Engineer: The target is Thf1 from Cyanophyceae: MNPVRTLSATKAAFFSAYPRPINAVYRRVVEELLVELHLTTVNSTFVYDPFFALGLVTLYDGLMEAYHPPEQREAIFNALCKALHLKPEVLRKNARDLLELMGSGDPRQRLDLLCLKPEAEDVGGLKAILERMTQPPYAYSRVLAVGLYTAYEVVAKSLYEEPEERTRRFLENVVSKLPFSTERVRKDLELYRSSLDRMKQARAVVEEMVKAARRQQERRQSAASLPETSLGDPSKPGS

The starting nanobody, numbered sequentially rather than by an antibody scheme, is: DVQLVESGGGLVQPGGSLRLSCAASESTISDYIMAWYRQGPGEQRELVAVINIDGSTNYADSVKGRFTISRDNAKNMVYLLMSNLRPEDTAVYYCNRILRTPWGQGTQVTVSS

Backbone model:
Amino acid sequence: MNPVRTLSATKAAFFSAYPRPINAVYRRVVEELLVELHLTTVNSTFVYDPFFALGLVTLYDGLMEAYHPPEQREAIFNALCKALHLKPEVLRKNARDLLELMGSGDPRQRLDLLCLKPEAEDVGGLKAILERMTQPPYAYSRVLAVGLYTAYEVVAKSLYEEPEERTRRFLENVVSKLPFSTERVRKDLELYRSSLDRMKQARAVVEEMVKAARRQQERRQSAASLPETSLGDPSKPGS
Amino acid sequence: DVQLVESGGGLVQPGGSLRLSCAASESTISDYIMAWYRQGPGEQRELVAVINIDGSTNYADSVKGRFTISRDNAKNMVYLLMSNLRPEDTAVYYCNRILRTPWGQGTQVTVSS
Repeated sequence: MNPVRTLSATKAAFFSAYPRPINAVYRRVVEELLVELHLTTVNSTFVYDPFFALGLVTLYDGLMEAYHPPEQREAIFNALCKALHLKPEVLRKNARDLLELMGSGDPRQRLDLLCLKPEAEDVGGLKAILERMTQPPYAYSRVLAVGLYTAYEVVAKSLYEEPEERTRRFLENVVSKLPFSTERVRKDLELYRSSLDRMKQARAVVEEMVKAARRQQERRQSAASLPETSLGDPSKPGS
Repeated sequence: DVQLVESGGGLVQPGGSLRLSCAASESTISDYIMAWYRQGPGEQRELVAVINIDGSTNYADSVKGRFTISRDNAKNMVYLLMSNLRPEDTAVYYCNRILRTPWGQGTQVTVSS
């Protein structure tokens, strides 16, 4: 009997593959993602598909968007994939190919395919993949939900202007055809968007703190270079 | 672009066996989800068997227990072992990787007495 990978083994493999410090703003996000992906991929009913690939890439790139330098962002991605026994080049190619396929041709025809309409012609095996999802066991995950939604958005943005309407239609017309809880999908998409907003806010706070620190340093340097003969003003507030 | 060439089809009696082969021009089929499809006369192309990146397999209900998909990564080959063939298995069989839209010529399988 082959043992299931432990979380501690996955974490050890990650830190072995990326032994450098992670920027403090992103450290918790990377750890949380590593744990989530570990639990998803060790599940005995986990099935790799192109929507999972798109979801993982979209989730990672969104959460790590502002990570610098880009070479370290990619190195962290590669280390995550290595720890999870996933190939980063394959994930990115599957994600790109899926987005390109969804963006080609008639958006309505692509939407009909995602909705598993009987008359929809299979393109690139997408209908077959979605039909496979209807056959348990097929493990659900937030990553899969993000991938399905991201692919849906490629076509839905050209058809429906309001983001809330696009989400509602996704749940009613795509998710409803799959054996996944609509409420769980809704909550997972909300958590995903909240995580993206949290990272955007954290980045903005750090950027303002850096700007404030630079202004303070410039003021102190300017004050230090002023001659003492600047009469009548011995008080120089730090601000 | 990858080229996929199917072979191994032929005429066989009901209950017989055939092994289909799919040769890939690309160096690494192990990085992709590979599949066999078939298209019978006047029918739409349908998925028959899938082999995932981790080696796990899935089959259409109509062929479960009779067909086996496999691959040899060293030879860059995908196979479909078909046993206990029935007249309704008569079709052109195609190999493709998931998300690829161009189709090869396929290989004809005819099951008839």

Analyst: All structures here are computed, so every binding effect is a prediction, not a measurement.

Engineer: Describe the change in predicted affinity from the binder mutations I33T+I98G.

Analyst: Predicted affinity falls. In the baseline, binder I33 in CDR1 rests against target Y48 and P50, and binder I98 in CDR3 against target I129. Both mutations remove hydrophobic surface, a plausible cause, though the design has no reliable pose to inspect. The starting sequence remains the baseline.

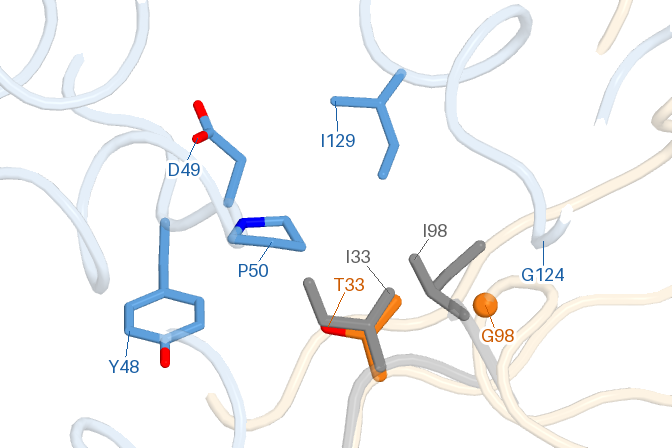
I33T+I98G is overlaid on the baseline pose near target Y48, P50 and I129, with old side chains gray, new ones orange and target residues blue. Here and below, any dashes link polar atoms that lie close in one sampled model; the text follows the consensus of the predictions, so the two can differ.

Engineer: Does the N52E+I98D design lose affinity?

Analyst: Yes, predicted affinity is lost. Binder N52 only grazes target V47 and Y48, while binder I98 meets target I129. The new side chains cannot be placed confidently, but burying carboxylates beside these largely nonpolar residues is probably costly.

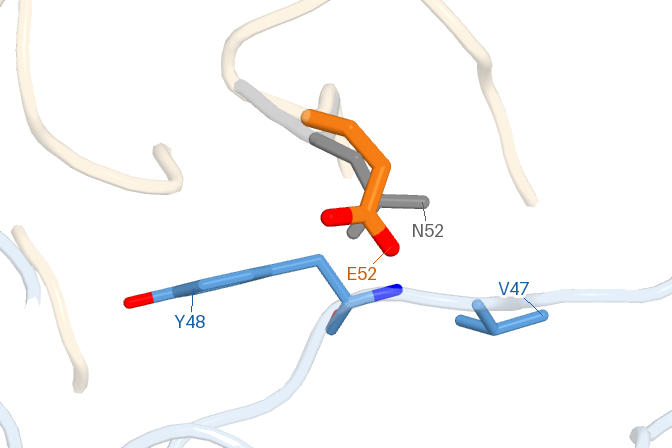
N52E is overlaid on the baseline pose beside target V47 and Y48.

Engineer: Assess whether I33E+L99I damages binding.

Analyst: It doesn't; predicted binding is about the same. Binder I99 keeps leucine's contacts with target P50, D97 and L98 and its backbone hydrogen bond to G124, trading L126 for L101. Binder E33 only brushes target Y48 and P50, so close packing from position 33 seems dispensable here. Binder Y32 gains target V90, while binder L47 loses target A128. Neither mutation is kept.

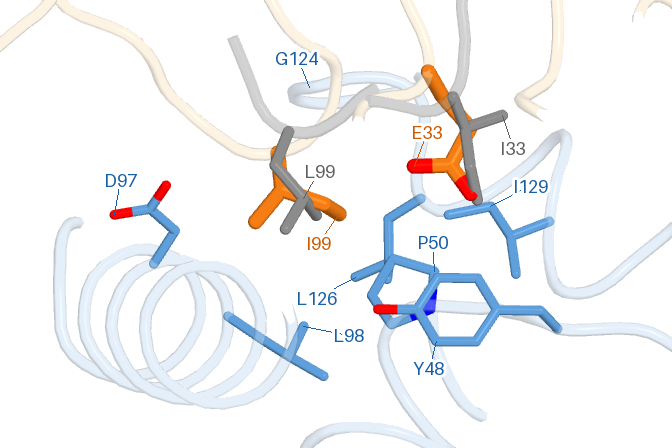
I33E+L99I is shown with target Y48, P50, D97, L98 and L126.

Engineer: Does S56A+L99M sacrifice binding strength?

Analyst: No, predicted strength improves greatly, and this becomes the baseline. Binder M99 retains all of leucine's contacts and adds target N94 and L101, suggesting that a longer, flexible chain fits this partly hydrophobic patch better. Binder A56 just reaches target R132, where serine has no steady contact. Binder N52 also gains a hydrogen bond to the target Y48 backbone, and binder Y32 meets target V90. The contacts point toward methionine, but neither mutation is tested alone.

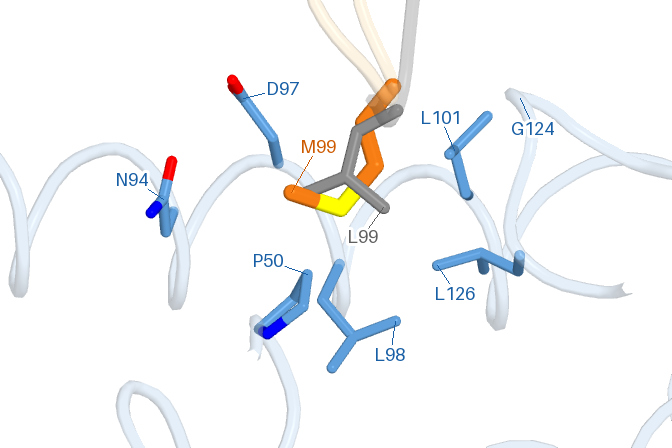
L99M is shown among target P50, N94, D97, L98, L101 and L126.

Engineer: What does D31F+R97F do to affinity?

Analyst: It sharply reduces predicted affinity, leaving no dependable pose. Binder D31 lies against target V90 and forms a salt bridge with K87, which phenylalanine cannot do. Replacing binder R97 removes a positive charge near target K93, but any relief from repulsion is apparently outweighed.

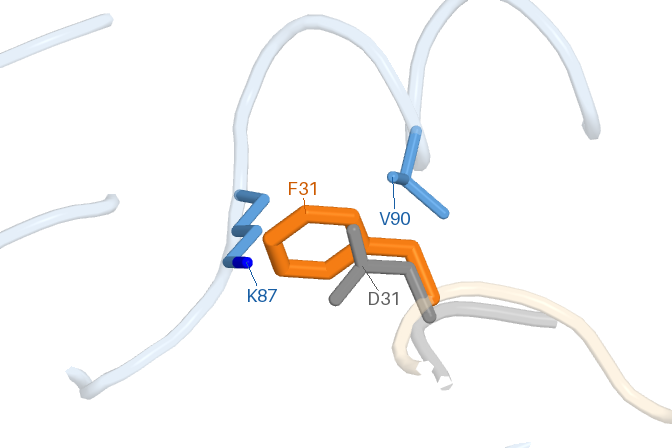
D31F is overlaid on the baseline pose beside target K87 and V90.

Engineer: How would D31I+I98S change engagement with the target?

Analyst: It greatly weakens modelled engagement, and the binder's placement becomes uncertain. Isoleucine cannot pair with the charge of target K87, and serine shrinks binder residue 98, which in this baseline sits against target G125. Either loss could matter.

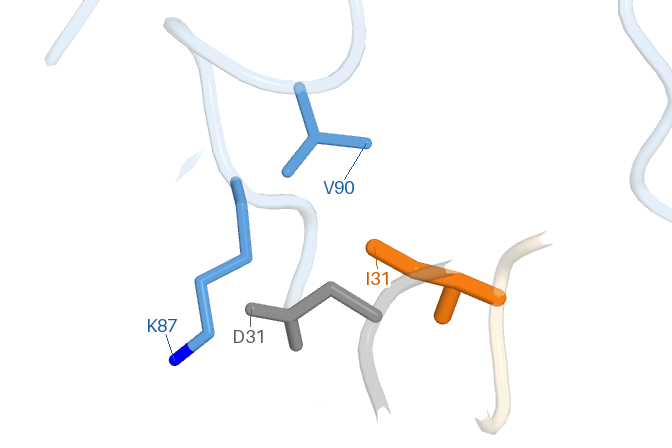
D31I is shown with target K87 and V90.

Engineer: Describe how predicted affinity responds to Y32F+I33L.

Analyst: Predicted affinity falls steeply. In the baseline, binder Y32 touches target V90, and binder I33 touches target P50 and I129. Removing a hydroxyl and moving a branch are modest changes, yet no convincing pose emerges. The contacts don't explain so large a drop.

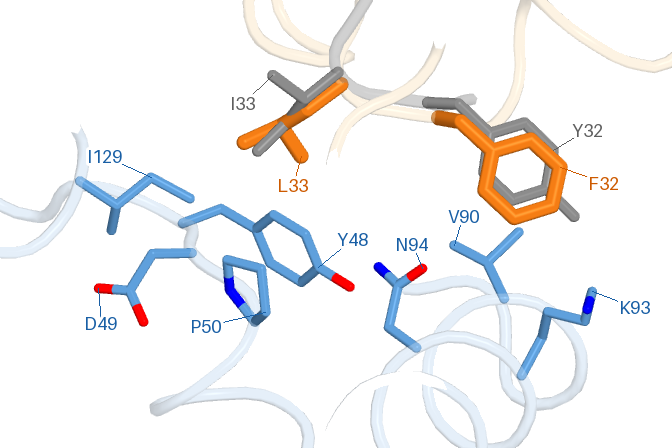
Y32F+I33L is shown with target P50, V90, K93 and I129.

Engineer: Does the D31S+M99F design lose affinity?

Analyst: Yes, much of the predicted affinity is lost, along with any trustworthy pose. Serine gives up the salt bridge to target K87. A rigid phenyl ring may also fit poorly where binder M99 settles among target P50, L98, L101 and L126, despite being hydrophobic.

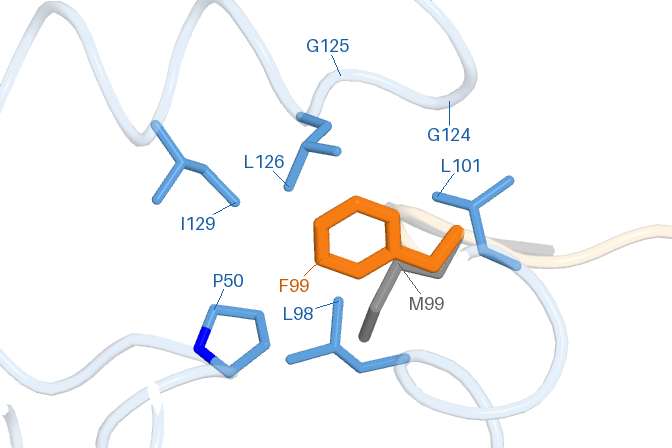
M99F is shown among target P50, L98, L101 and L126.

Engineer: Assess whether Y32P+I98V damages binding.

Analyst: It does; predicted binding suffers badly, and the new contacts are unresolved. Proline removes the binder ring lying against target V90 and may distort CDR1 by restricting its backbone. Valine shortens the binder side chain next to target G125.

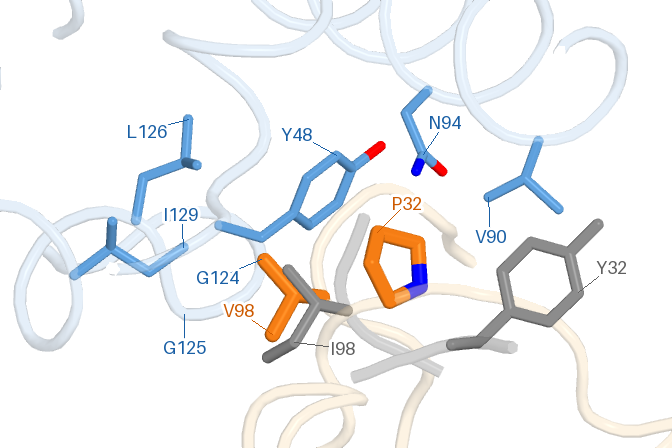
Y32P+I98V is shown with target V90, N94, G125 and I129.

Engineer: Does Y32W+N58L sacrifice binding strength?

Analyst: No, predicted strength improves, and both mutations enter the baseline. Binder W32 spans target V90 and K93, where tyrosine covers only V90; the larger ring plausibly lies along lysine's hydrocarbon stem. Binder L58 in CDR2 settles against target A128 and R132, which asparagine only skims. Either could supply the gain.

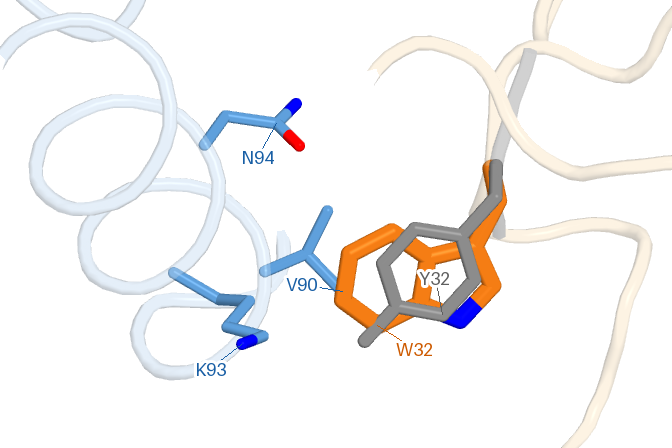
Y32W is shown with target V90, K93 and N94.

Engineer: What does N52Y+I98W do to affinity?

Analyst: It reduces predicted affinity severely. Binder N52 hydrogen-bonds to the target Y48 backbone, while binder I98 now lightly touches target P50, G124 and G125. The design has no reliable pose, but bulky rings could break that bond and crowd the target's glycine-containing loop.

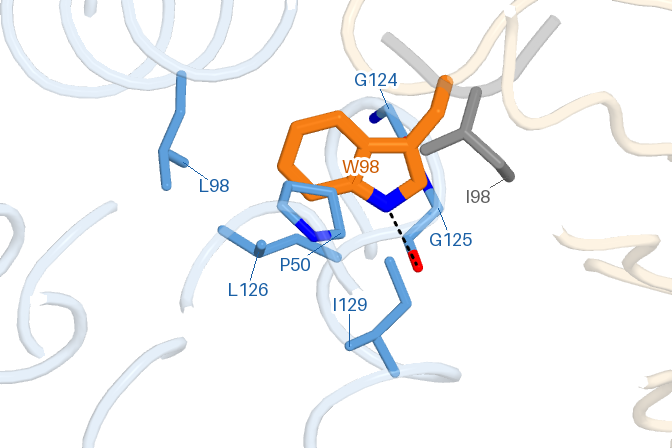
I98W is shown near target P50, G124, G125 and I129.

Engineer: How would I98Y+M99Q change engagement?

Analyst: It weakens modelled engagement markedly, with no clear placement. Glutamine is roughly methionine's length but brings a polar amide to target L98, L101 and L126, so reach alone may not suffice. Tyrosine may also be too bulky beside target G124 and G125.

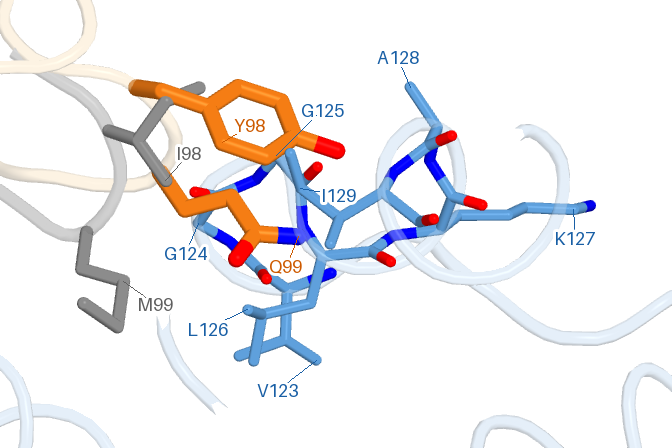
I98Y+M99Q is overlaid on the baseline pose along target V123 through I129.

Engineer: Describe the change in predicted affinity from V50W+L58N.

Analyst: Predicted affinity rises substantially, making this the baseline. Binder V50 has no steady target contact, whereas W50 reaches target I129 and R132, probably filling unused space with a ring suited to both hydrocarbon and arginine. The restored binder N58 gives up leucine's packing against target A128 but hydrogen-bonds to R132. Binder N52 also packs against target Y48. Since both directions of the swap at 58 accompany gains, its best residue may depend on its neighbours.

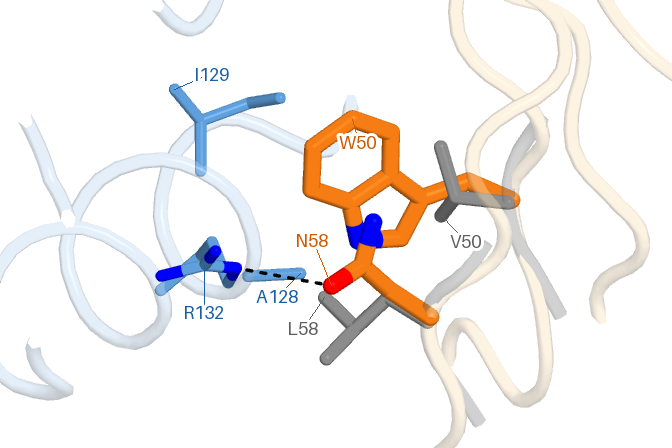
V50W+L58N is shown with target A128, I129 and R132.

Engineer: Does the I98A+M99A design lose affinity?

Analyst: Yes, the predicted loss is large, and the pose is undetermined. Binder I98 rests on target G125, and binder M99 reaches across the target helix from N94 to L101. Alanine could still make the backbone bond to target G124, so lost side-chain packing is the likelier cause.

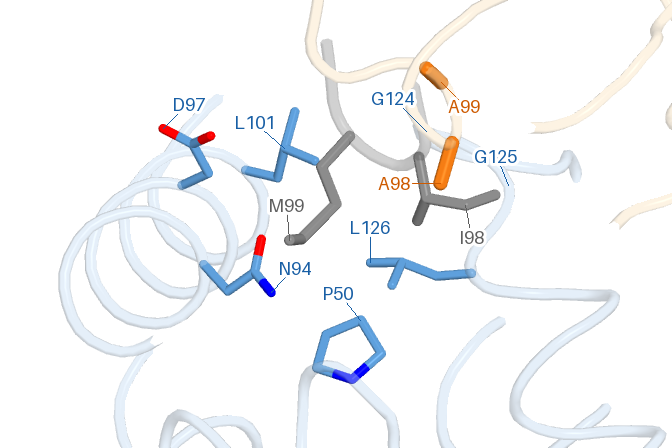
I98A+M99A is overlaid on the baseline pose near target N94, L101, G124 and G125.

Engineer: Assess whether W50Q+I98H damages binding.

Analyst: It does; predicted binding suffers heavily. Glutamine removes the broad ring covering target I129 and R132, and histidine puts a polar ring in place of isoleucine beside target G125. Both plausibly spoil packing, though no credible pose shows how.

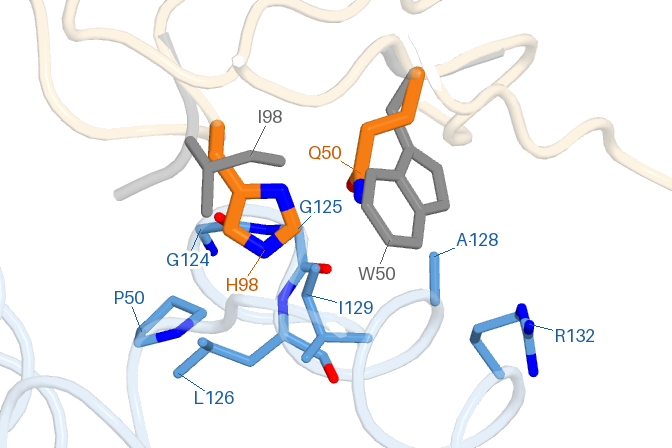
W50Q+I98H is overlaid on the baseline pose near target G125, I129 and R132.

Engineer: Does W32H+I98Q sacrifice binding strength?

Analyst: Yes, a great deal of predicted strength is sacrificed, and the pose shifts. Tryptophan's packing against target V90 and K93 gives way to histidine's faint contact with K93 and N94. Binder Q98 leaves target G125 and merely grazes P50, G124 and I129. Binder I33, Y37 and W50 lose their packing against target P50, G125 and I129, respectively, suggesting the whole interface loosens.

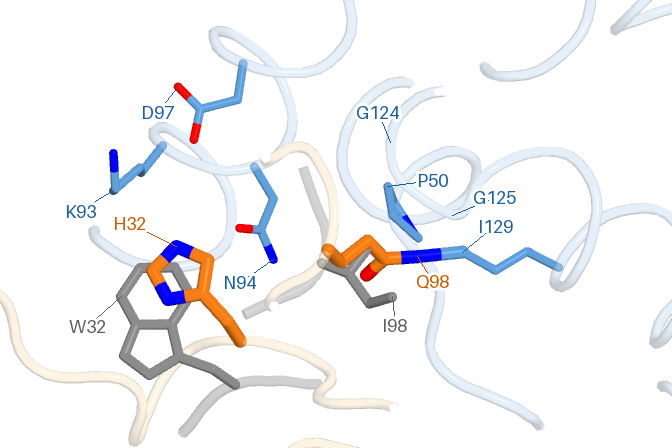
W32H+I98Q is shown with target P50, K93, N94, G124 and G125.

Engineer: Which design is best overall?

Analyst: The one carrying Y32W+V50W+S56A+L99M, which has a confidently modelled interface and is predicted to bind far better than the start: DVQLVESGGGLVQPGGSLRLSCAASESTISDWIMAWYRQGPGEQRELVAWINIDGATNYADSVKGRFTISRDNAKNMVYLLMSNLRPEDTAVYYCNRIMRTPWGQGTQVTVSS

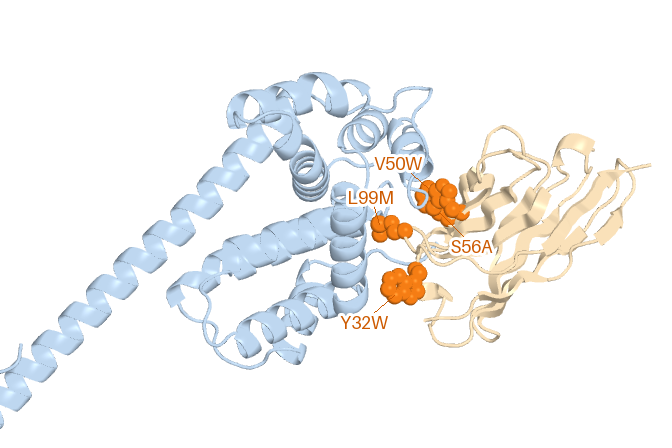
The final complex shows the target in pale blue and the binder in pale orange, with Y32W+V50W+S56A+L99M as orange spheres.

Engineer: What does this target want from a binder?

Analyst: The predictions favor a flexible hydrophobic side chain at binder 99, with methionine reaching target P50, L98, L101 and L126 while its backbone bonds to G124. They favor tryptophan at binder 32, against target V90 and K93, and at binder 50, against target I129 and R132. Small polar residues complete the interface: binder D31 pairs with target K87, and binder N52 and N58 hydrogen-bond to the target's Y48 backbone and R132, respectively.

They also favor keeping binder I98, since every design replacing it fares worse, although its modest contacts don't explain why. They disfavor removing the charge at binder 31, shrinking either tryptophan, enlarging residue 52, or making 99 tiny, polar or aromatic. Because the mutations all come in pairs, each single-position preference remains an inference.